# An antibody Fv against a Lacibacter SCP2 domain-containing protein

The target was an SCP2 domain-containing protein from Lacibacter.

Target sequence (residues cited without a prefix): MNNIRLNNTLSFSVEPYNGKLRFVVYENSKEYVCRIERKKAMETFLIADTASIFKGRLQLHKYNNEIAVEVKGEIVGNILLSSFKKMLSTS

Starting Fv (heavy chain H:, light chain L:, each numbered sequentially): VH: QVQLQQSAAELARPGASVKMSCKASGYTFTDYFMHWVKQRPGQGLEWIGYILPEEGDTEYNQNFKDKTTLTADKSSSTAYMQLNSLTSEDSAVYYCARPLSLRILDYWGQGTLVTVSA VL: DIVLTQSPASLAVSLGQRATISCRASESVTIYGLRLLNWFQQTPGQPPKLLIYGASNLQSGVPARFSGSGSGTDFSLNIHPMEEDDTAMYFCQQGRKRPVTFGGGTKLEIK

Computed backbone of the complex, before any changes:
């Protein structure tokens, strides 16, 4: 499972979970925040040029080919859309 | 449809504490941050901090960290702000505000006026 | 802290004319393409009302005569045509970096 580094201490991964997907931010290898969502629900997020998904402590904000990752109210890094799509397809 | 109903105005003495409320309706309370903003008469807006009711996570403007305590009650969909050790500098209107996301404060309560007088 | 400097502090505009309010940030409020600069209107005795979010996106229910533009550190709110209901205080606000900060405000009134 490939993690994408967000900053000096945080990384992001997508993991399979009971037929759904688990979106996890790790802090130094320990789970910090997560969200669970169905793969089908990601389709609208992936198609739009600008979109946001999730609420509360972990949110993803897409603008064109970049996804900003918000953790507990702070933008902590980004993920390229192509990398995110690859993570979804290999999970 | 989203509504933030704040508690009534407070009149307090210096050195006292006040606790005000912000009752939310029309949305899922635990899904959104609740921000608090101070406005002194004839002056601009000053951000106090926020709470995420889901787990009670808080962040404070450093200027308010020793002055304020933010809490939330999920069962009543109500956020609270307590101001301690009141001085005349604390006389202001205090707003609760809910962001949609990205700190876009799209809904505001009507404000709670705090007046501190000797 | 990101300081937002609004200009002018006060502005009088004739009915039907264009009002332009600027907001300059002490550092960029853009991150990963997201322009985290918002505009609010406030009339006396009322809470702030969101007009523009993300520099240029019109909030639902706000008249099309309001528009926003800018990027990086320099942003503008335009009102055209100016109407009587637009007499108010206007604030910019950034959401890029904690603490959240607001501009000092611009008082807009009919000339």
């Amino acid at each position: 499972m490939n993690n994408i580094r967000l900053n000096n201490t945080l990384s992001f991964s997508v993991e399979p979970y009971n037929g759904k997907l688990r979106f996890v931010v790790y802090e130094n290898s320990k789970e910090y925040v997560c969200r669970i969502e169905r793969k089908k629900a990601m389709e609208t997020f992936l198609i739009a040029d600008t979109a946001s998904i999730f609420k509360g402590r972990l949110q993803l904000h897409k603008y064109n080919n970049e996804i900003a990752v918000e953790v507990k109210g702070e933008i902590v890094g980004n993920i390229l859309l192509s990398s995110f799509k690859k993570m979804l397809s290999t999970s | 449809q989203v509504q933030l109903q704040q508690s009534a105005a407070e009149l307090a003495r210096p050195g006292a504490s006040v606790k005000m409320s912000c009752k939310a309706s029309g949305y899922t309370f635990t899904d959104y941050f609740m921000h608090w903003v101070k406005q002194r008469p004839g002056q601009g807006l000053e951000w106090i901090g926020y709470i995420l009711p889901e787990e009670g996570d808080t962040e404070y403007n450093q200027n308010f960290k020793d002055k304020t305590t933010l809490t939330a009650d999920k069962s009543s969909s109500t956020a609270y702000m307590q101001l301690n050790s009141l001085t005349s500098e604390d006389s202001a209107v205090y707003y609760c505000a809910r962001p949609l996301s990205l700190r876009i404060l799209d809904y505001w309560g009507q404000g709670t006026l705090v007046t501190v007088s000797a | 802290d990101i300081v937002l400097t609004q200009s002018p502090a006060s502005l009088a505009v004739s009915l039907g004319q264009r009002a332009t309010i600027s907001c300059r940030a002490s550092e960029s409020v853009t991150i990963y393409g997201l322009r985290l600069l918002n505009w609010f209107q406030q009339t006396p005795g009322q809470p702030p009302k969101l007009l523009i979010y993300g520099a240029s996106n019109l909030q639902s229910g706000v008249p099309a005569r309001f528009s926003g533009s800018g990027s990086g550190t320099d942003f503008s709110l335009n009102i055209h045509p100016m109407e009587e209901d637009d007499t108010a205080m206007y604030f910019c606000q950034q959401g890029r970096k904690r603490p959240v900060t607001f501009g000092g405000g611009t008082k807009l009134e009919i000339k």

Binding was never measured, and all structures and effects described here are computed predictions.

1. The first mutant had arginine in place of L:Ile31, which lay against Ile75. The predicted effect was strongly negative. The antibody could not be placed reliably on the target, perhaps because a long, charged side chain was a poor partner for the nonpolar Ile75.

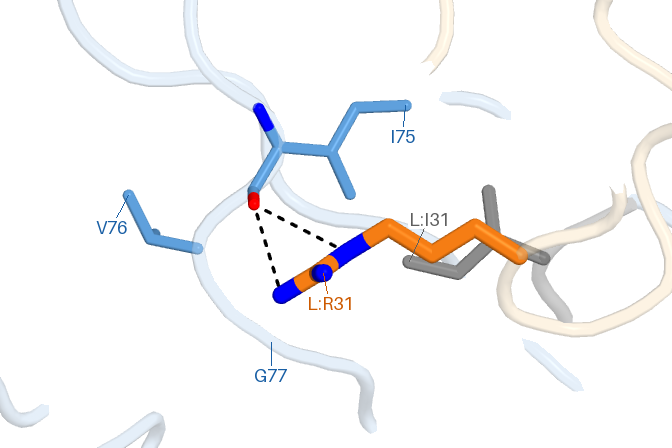
Arginine (orange) in place of L:Ile31 (gray), with target residues Ile75, Val76 and Gly77 (blue). Each close-up shows one of several predicted models, with close polar atoms joined by dashes; the description keeps to bonds found in a majority of the models.

2. Aspartate in place of H:Leu52, which touched Gly56 and Arg57, was combined with methionine in place of H:Pro99 and arginine in place of L:Lys97, two residues without a consistent target contact. The predicted effect was positive, and this mutant became the best design so far. H:Met99 reached Gly73, H:Asp52 only grazed Arg57, and L:Arg97 found no lasting partner. H:Leu102 gained a backbone hydrogen bond to Glu70, while H:Tyr50 lost its bond to the Lys72 backbone. Removing proline may have let the third heavy-chain loop settle better, but no single mutation could be credited.

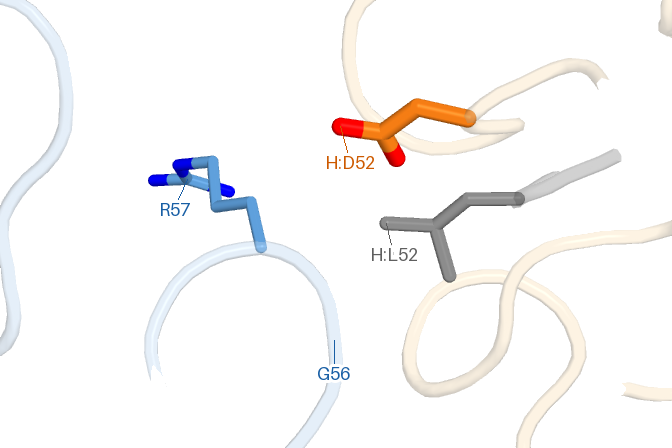
Aspartate in place of H:Leu52, with Gly56 and Arg57.

3. Phenylalanine in place of L:Tyr32, which rested on Ile75, Gly77 and Asn78, came with glutamate in place of L:Gly95, which brushed Gly73. The pair had a strongly negative predicted effect. No dependable complex emerged, so contacts could not show whether the missing hydroxyl or the added bulk and charge was responsible.

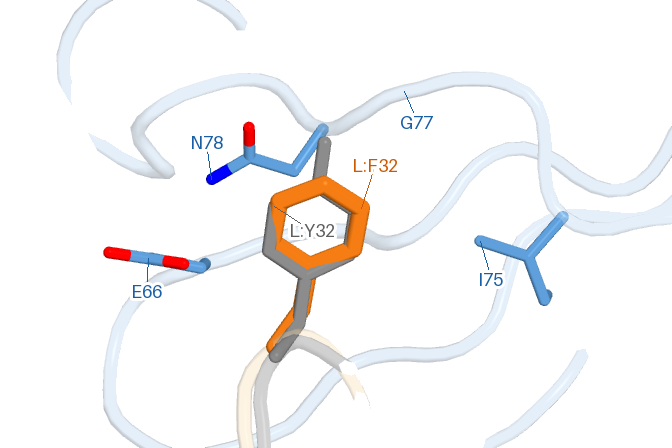
Phenylalanine in place of L:Tyr32, with Glu66, Ile75, Gly77 and Asn78.

4. Glutamine was put in place of both H:Asp57, which formed a salt bridge with Lys72, and L:Tyr32, which covered Ile75, Gly77 and Asn78. The effect was predicted to be strongly negative. H:Gln57 held Lys72 by a hydrogen bond, and L:Gln32 kept only Asn78. Losing a charge pair and a broad aromatic contact together was the likely cause.

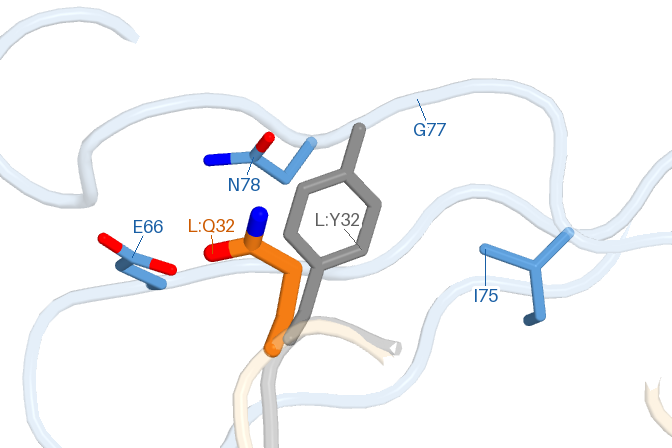
Glutamine in place of L:Tyr32, with Glu66, Ile75, Gly77 and Asn78.

5. This mutant carried leucine in place of L:Val29, which had no regular contact with the target. The predicted effect was neutral, and valine was retained. Leucine also stayed out of the interface, and the loss of a backbone hydrogen bond from L:Gly33 to Tyr63 apparently mattered little.

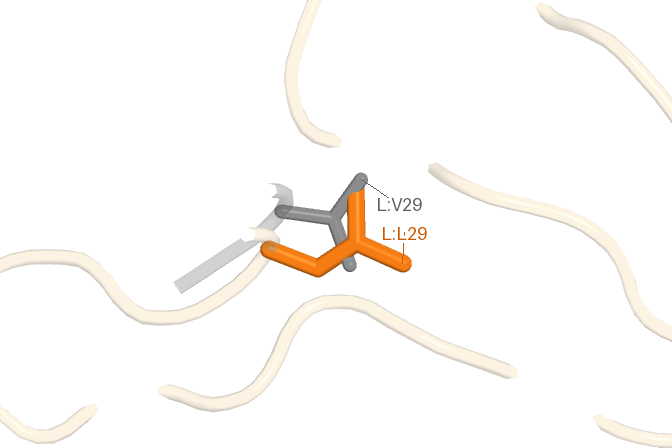
Leucine in place of L:Val29, with no target residue near enough to draw.

6. Alanine in place of H:Asp57, the partner of Lys72, was combined with phenylalanine in place of L:Tyr32 and proline in place of L:Leu34. The tyrosine had touched Ile75, Gly77 and Asn78, and the leucine Tyr63 and Ile75. A large negative effect was predicted. Both light-chain positions kept their partners, whereas H:Ala57 lost Lys72. The missing salt bridge was a plausible cause, although the absent hydroxyl or proline's constraint on the loop could also have contributed.

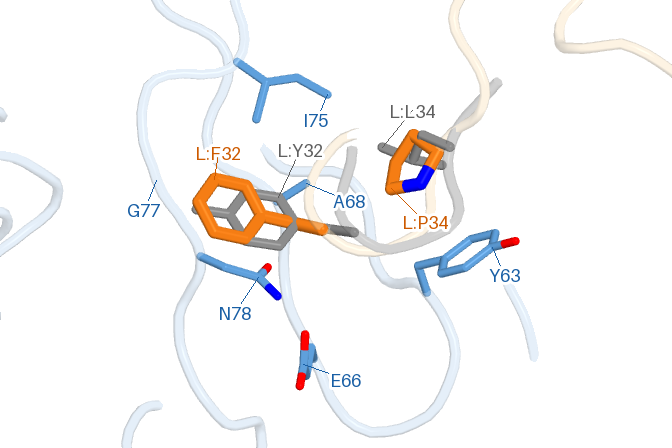
Phenylalanine in place of L:Tyr32 and proline in place of L:Leu34, with Tyr63, Ile75, Gly77 and Asn78.

7. The mutations were tyrosine in place of H:Phe33, aspartate in place of H:Ser101 and alanine in place of H:Leu102. The phenylalanine had contacted Gly56, Arg57 and Lys72, the serine had skimmed Gln59, His61 and Glu70, and the leucine had lain against His61, Glu70 and Ile75. Their joint predicted effect was strongly negative, and the antibody's position became uncertain. Repulsion between aspartate and Glu70, lost leucine packing and a poorly accommodated hydroxyl were all possible reasons.

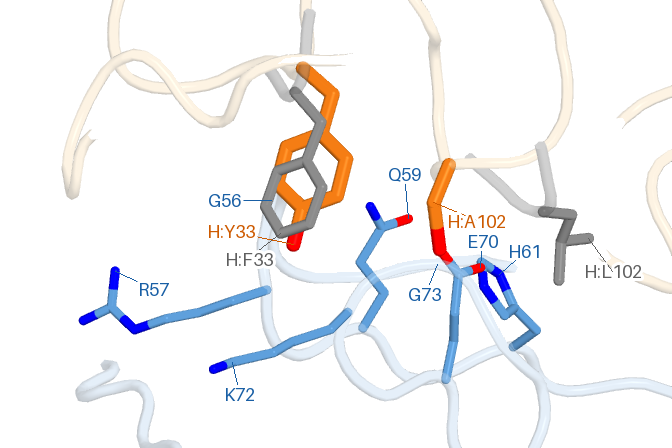
Alanine in place of H:Leu102 and tyrosine in place of H:Phe33, with Gly56, Arg57, His61, Glu70 and Lys72.

8. Lysine in place of H:Leu102, which touched His61, Glu70 and Ile75, accompanied phenylalanine in place of L:Leu34, which touched Tyr63 and Ile75. With a positive predicted effect, this mutant became the best design so far. H:Lys102 kept the backbone hydrogen bond to Glu70 and the contact with Ile75, while L:Phe34 spread over His61, Tyr63 and Ala68. The ring may have covered these strand residues better, and lysine may have suited the nearby acid, but the contributions were not separated.

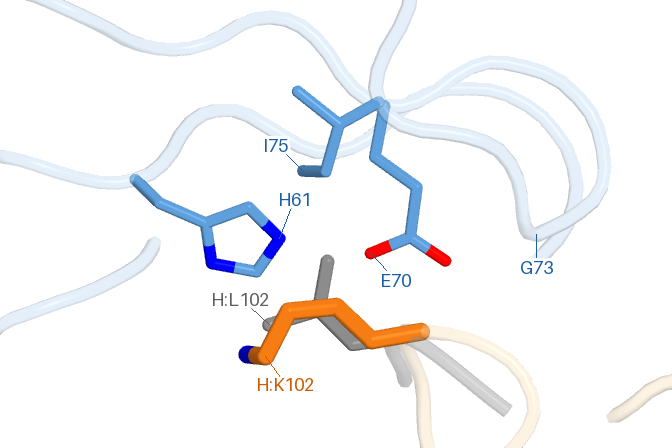
Lysine in place of H:Leu102, with His61, Glu70, Gly73 and Ile75.

9. Aspartate in place of H:Ser101, on the fringe of Gln59, His61 and Glu70, was paired with leucine in place of L:Ile31, which contacted Ile75. The predicted effect was strongly negative, and no trustworthy arrangement of the complex resulted. Both mutants bearing H:Asp101 had fared badly, consistent with repulsion from Glu70, though the altered branching beside Ile75 could also have mattered.

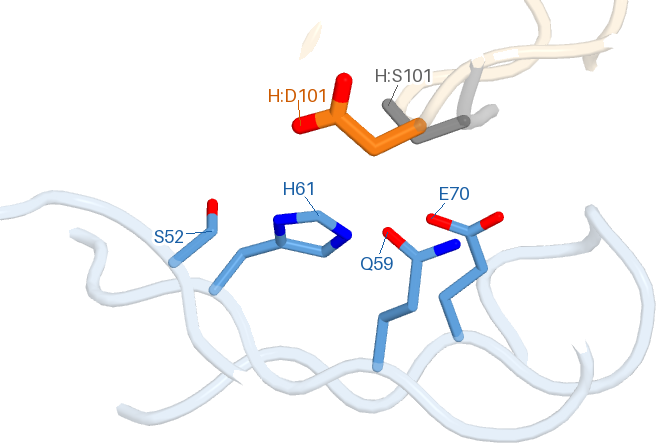
Aspartate in place of H:Ser101, laid onto the earlier design's pose, with Ser52, Gln59, His61 and Glu70.

10. This mutant had histidine in place of H:Asp52, which grazed Arg57, and phenylalanine in place of L:Tyr32, which met Ile75, Gly77 and Asn78. The prediction was of a large negative effect. The complex was too uncertain for contacts to explain it. Every mutant with L:Phe32 had done poorly, which suggested a role for the tyrosine hydroxyl, but each had carried other mutations.

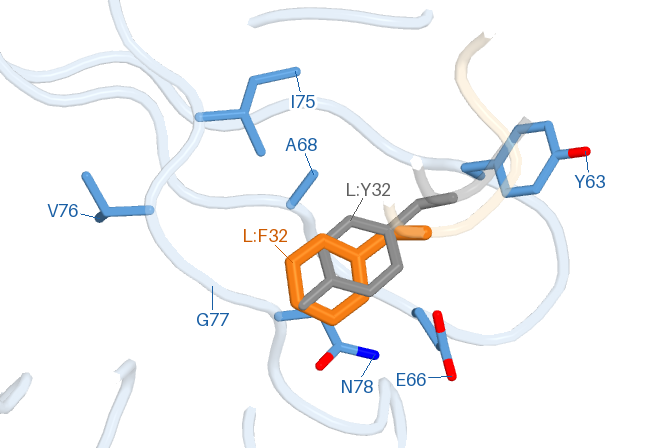
Phenylalanine in place of L:Tyr32, with Tyr63, Glu66, Ile75, Gly77 and Asn78.

11. Leucine was introduced in place of H:Arg103, which lay along Gly73 and Glu74 and formed a salt bridge with the latter. This single mutation had a positive predicted effect and was carried forward. H:Leu103 gave up the salt bridge, stayed against Gly73 and made a backbone-to-backbone hydrogen bond with it. L:Arg98 gained backbone-mediated hydrogen bonds with Lys72 and Glu74. A smaller, neutral side chain probably let this turn of the target fit more closely, while L:Arg98 still supplied a countercharge for Glu74.

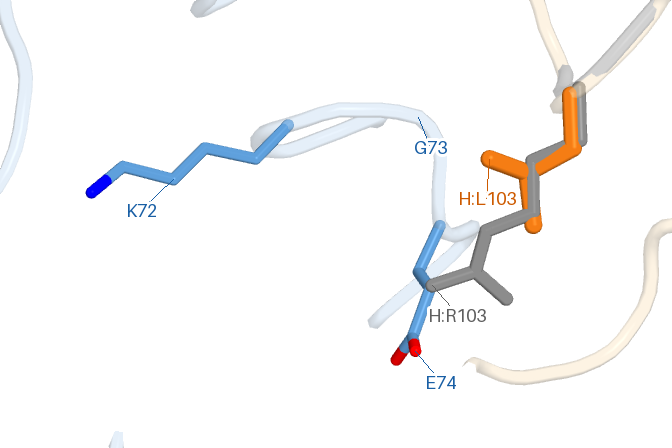
Leucine in place of H:Arg103, with Lys72, Gly73 and Glu74.

12. Glycine in place of H:Ser101, which lightly touched Gln59, His61 and Glu70, came with phenylalanine in place of L:Leu36, which just reached Ile75. The predicted effect was negative. L:Phe36 made fuller contact with Ile75, but L:Ile31 lost that residue and H:Tyr50 lost Lys72. The larger ring may have displaced an existing contact, or glycine may have loosened the heavy-chain loop.

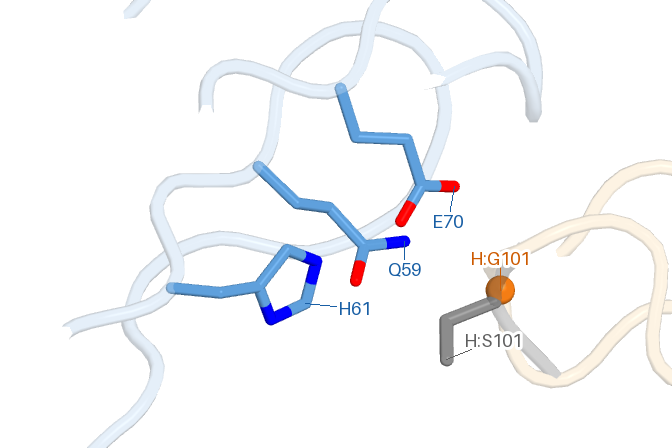
Glycine in place of H:Ser101, with Gln59, His61 and Glu70.

13. Tryptophan in place of H:Phe33, which touched Gly56, Arg57 and Lys72, was joined by tyrosine in place of H:Asp52 and isoleucine in place of H:Leu100, marginal neighbors of Arg57 and Gln59 respectively. Together they had a strongly negative predicted effect. H:Trp33 kept the same partners, H:Tyr52 lay against Gly56 and Arg57, and H:Ile100 made a backbone hydrogen bond to Gln59. However, H:Glu54 lost its salt bridges with Arg35 and Arg57. The bulkier rings may have disturbed charge pairs worth more than the added contacts.

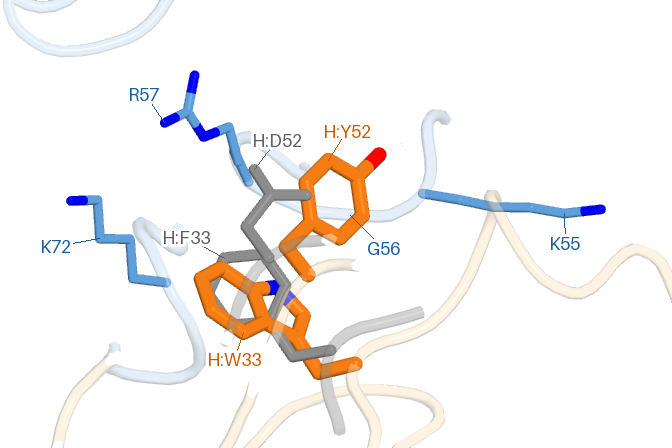
Tryptophan in place of H:Phe33 and tyrosine in place of H:Asp52, with Lys55, Gly56, Arg57 and Lys72.

14. Arginine in place of H:Tyr50, which leaned on Lys72, was combined with glutamate in place of L:Tyr32, which covered Ile75, Gly77 and Asn78. A negative effect was predicted. H:Arg50 sat close to Lys72, and L:Glu32 approached Glu66 while keeping only Asn78 of the former partners. Each aromatic contact had thus given way to a probable repulsion between like charges.

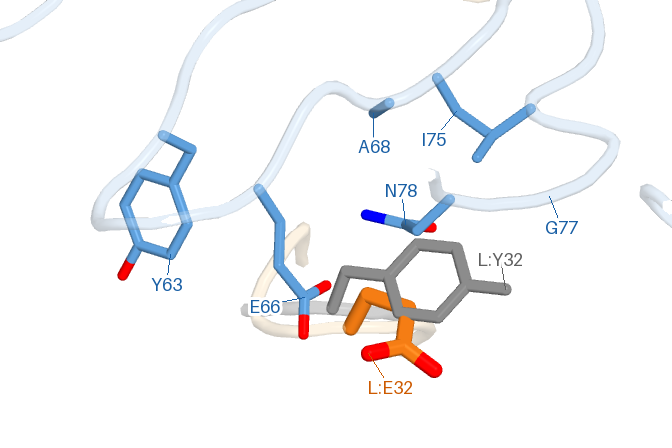
Glutamate in place of L:Tyr32, with Glu66, Ile75, Gly77 and Asn78.

15. This mutant had alanine in place of H:Ser101, at the edge of Gln59, His61 and Glu70, and leucine in place of H:Lys102, which engaged Glu70 and Ile75. The predicted effect was negligible, and the best design so far stood. Alanine sat much as serine had, and leucine regained packing with His61 and Glu70. Lysine and leucine shared the backbone bond to Glu70 and the Ile75 contact, so these features seemed more important than the charge.

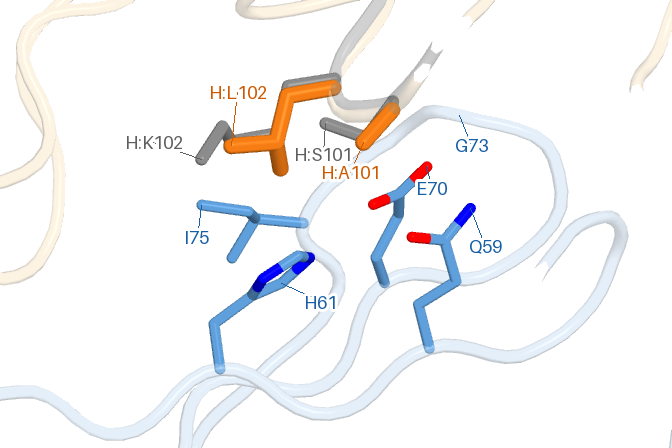
Leucine in place of H:Lys102 and alanine in place of H:Ser101, with Gln59, His61, Glu70 and Ile75.

16. The mutations were asparagine in place of H:Asp57, which paired with Lys72, tryptophan in place of L:Phe34, which by then touched Tyr63 and Ala68, and lysine in place of L:Arg97, which brushed Glu74. Their net predicted effect was neutral, and none was kept. H:Asn57 scarcely reached Lys72, L:Trp34 added His61, and L:Lys97 remained peripheral. Either the Lys72 salt bridge was dispensable here or the extra packing offset its loss.

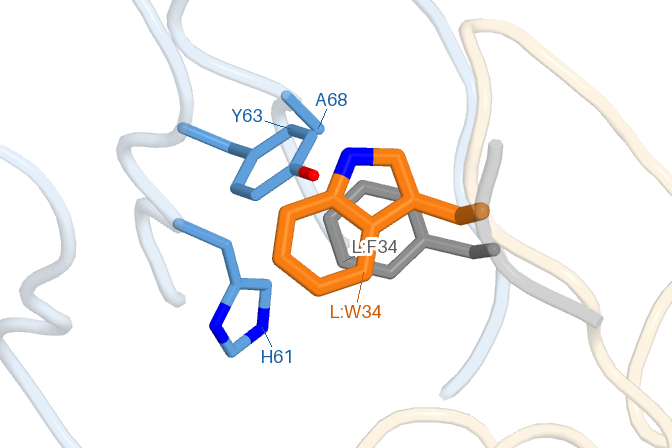
Tryptophan in place of L:Phe34, with His61, Tyr63 and Ala68.

17. Tyrosine was tried in place of L:Phe34, which rested on Tyr63 and Ala68. Essentially no effect was predicted, so phenylalanine stayed. L:Tyr34 kept Ala68 and exchanged Tyr63 for Ile75, suggesting that this surface accepted an aromatic ring in more than one position.

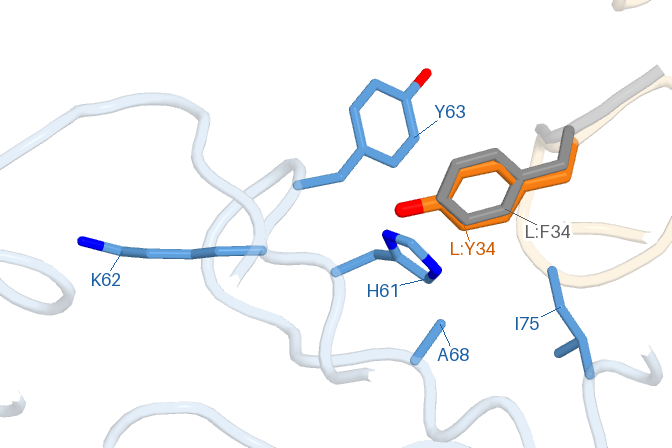
Tyrosine in place of L:Phe34, with His61, Tyr63, Ala68 and Ile75.

The best design overall was mutant 11, which carried H:Asp52, H:Met99, H:Lys102, H:Leu103, L:Phe34 and L:Arg97. Relative to the starting Fv, their combined predicted effect was strongly positive, and the interface was modelled with confidence.

Final Fv: VH: QVQLQQSAAELARPGASVKMSCKASGYTFTDYFMHWVKQRPGQGLEWIGYIDPEEGDTEYNQNFKDKTTLTADKSSSTAYMQLNSLTSEDSAVYYCARMLSKLILDYWGQGTLVTVSA VL: DIVLTQSPASLAVSLGQRATISCRASESVTIYGFRLLNWFQQTPGQPPKLLIYGASNLQSGVPARFSGSGSGTDFSLNIHPMEEDDTAMYFCQQGRRRPVTFGGGTKLEIK

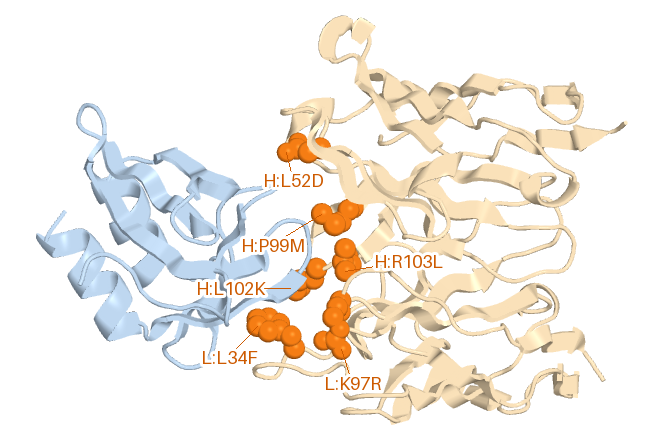
The final complex, with the target in pale blue, the antibody in pale orange and the mutated side chains as orange spheres.

The predictions favored acidic side chains opposite the target's basic residues: H:Asp31 at Lys55, H:Glu54 at Arg35 and Arg57, H:Glu55 at Arg57 and, less strictly, H:Asp57 at Lys72. The rings of H:Phe33 and H:Tyr50 supplied packing alongside them. From Glu70 to Glu74, the preferred fit combined backbone hydrogen bonds with aliphatic contact, using methionine at H:99, lysine or leucine at H:102 and leucine at H:103, with L:Arg98 paired to Glu74. Only the benefit of H:Leu103 was isolated. Over the strands around Ile75, the predictions favored isoleucine at L:31, tyrosine at L:32 and an aromatic ring at L:34.

They disfavored arginine at L:31 and, on the evidence of combined mutations, every tested replacement of L:Tyr32, aspartate at H:101 near Glu70, arginine at H:50 near Lys72, and bulkier rings at H:33 and H:52 beside the salt bridges of H:Glu54.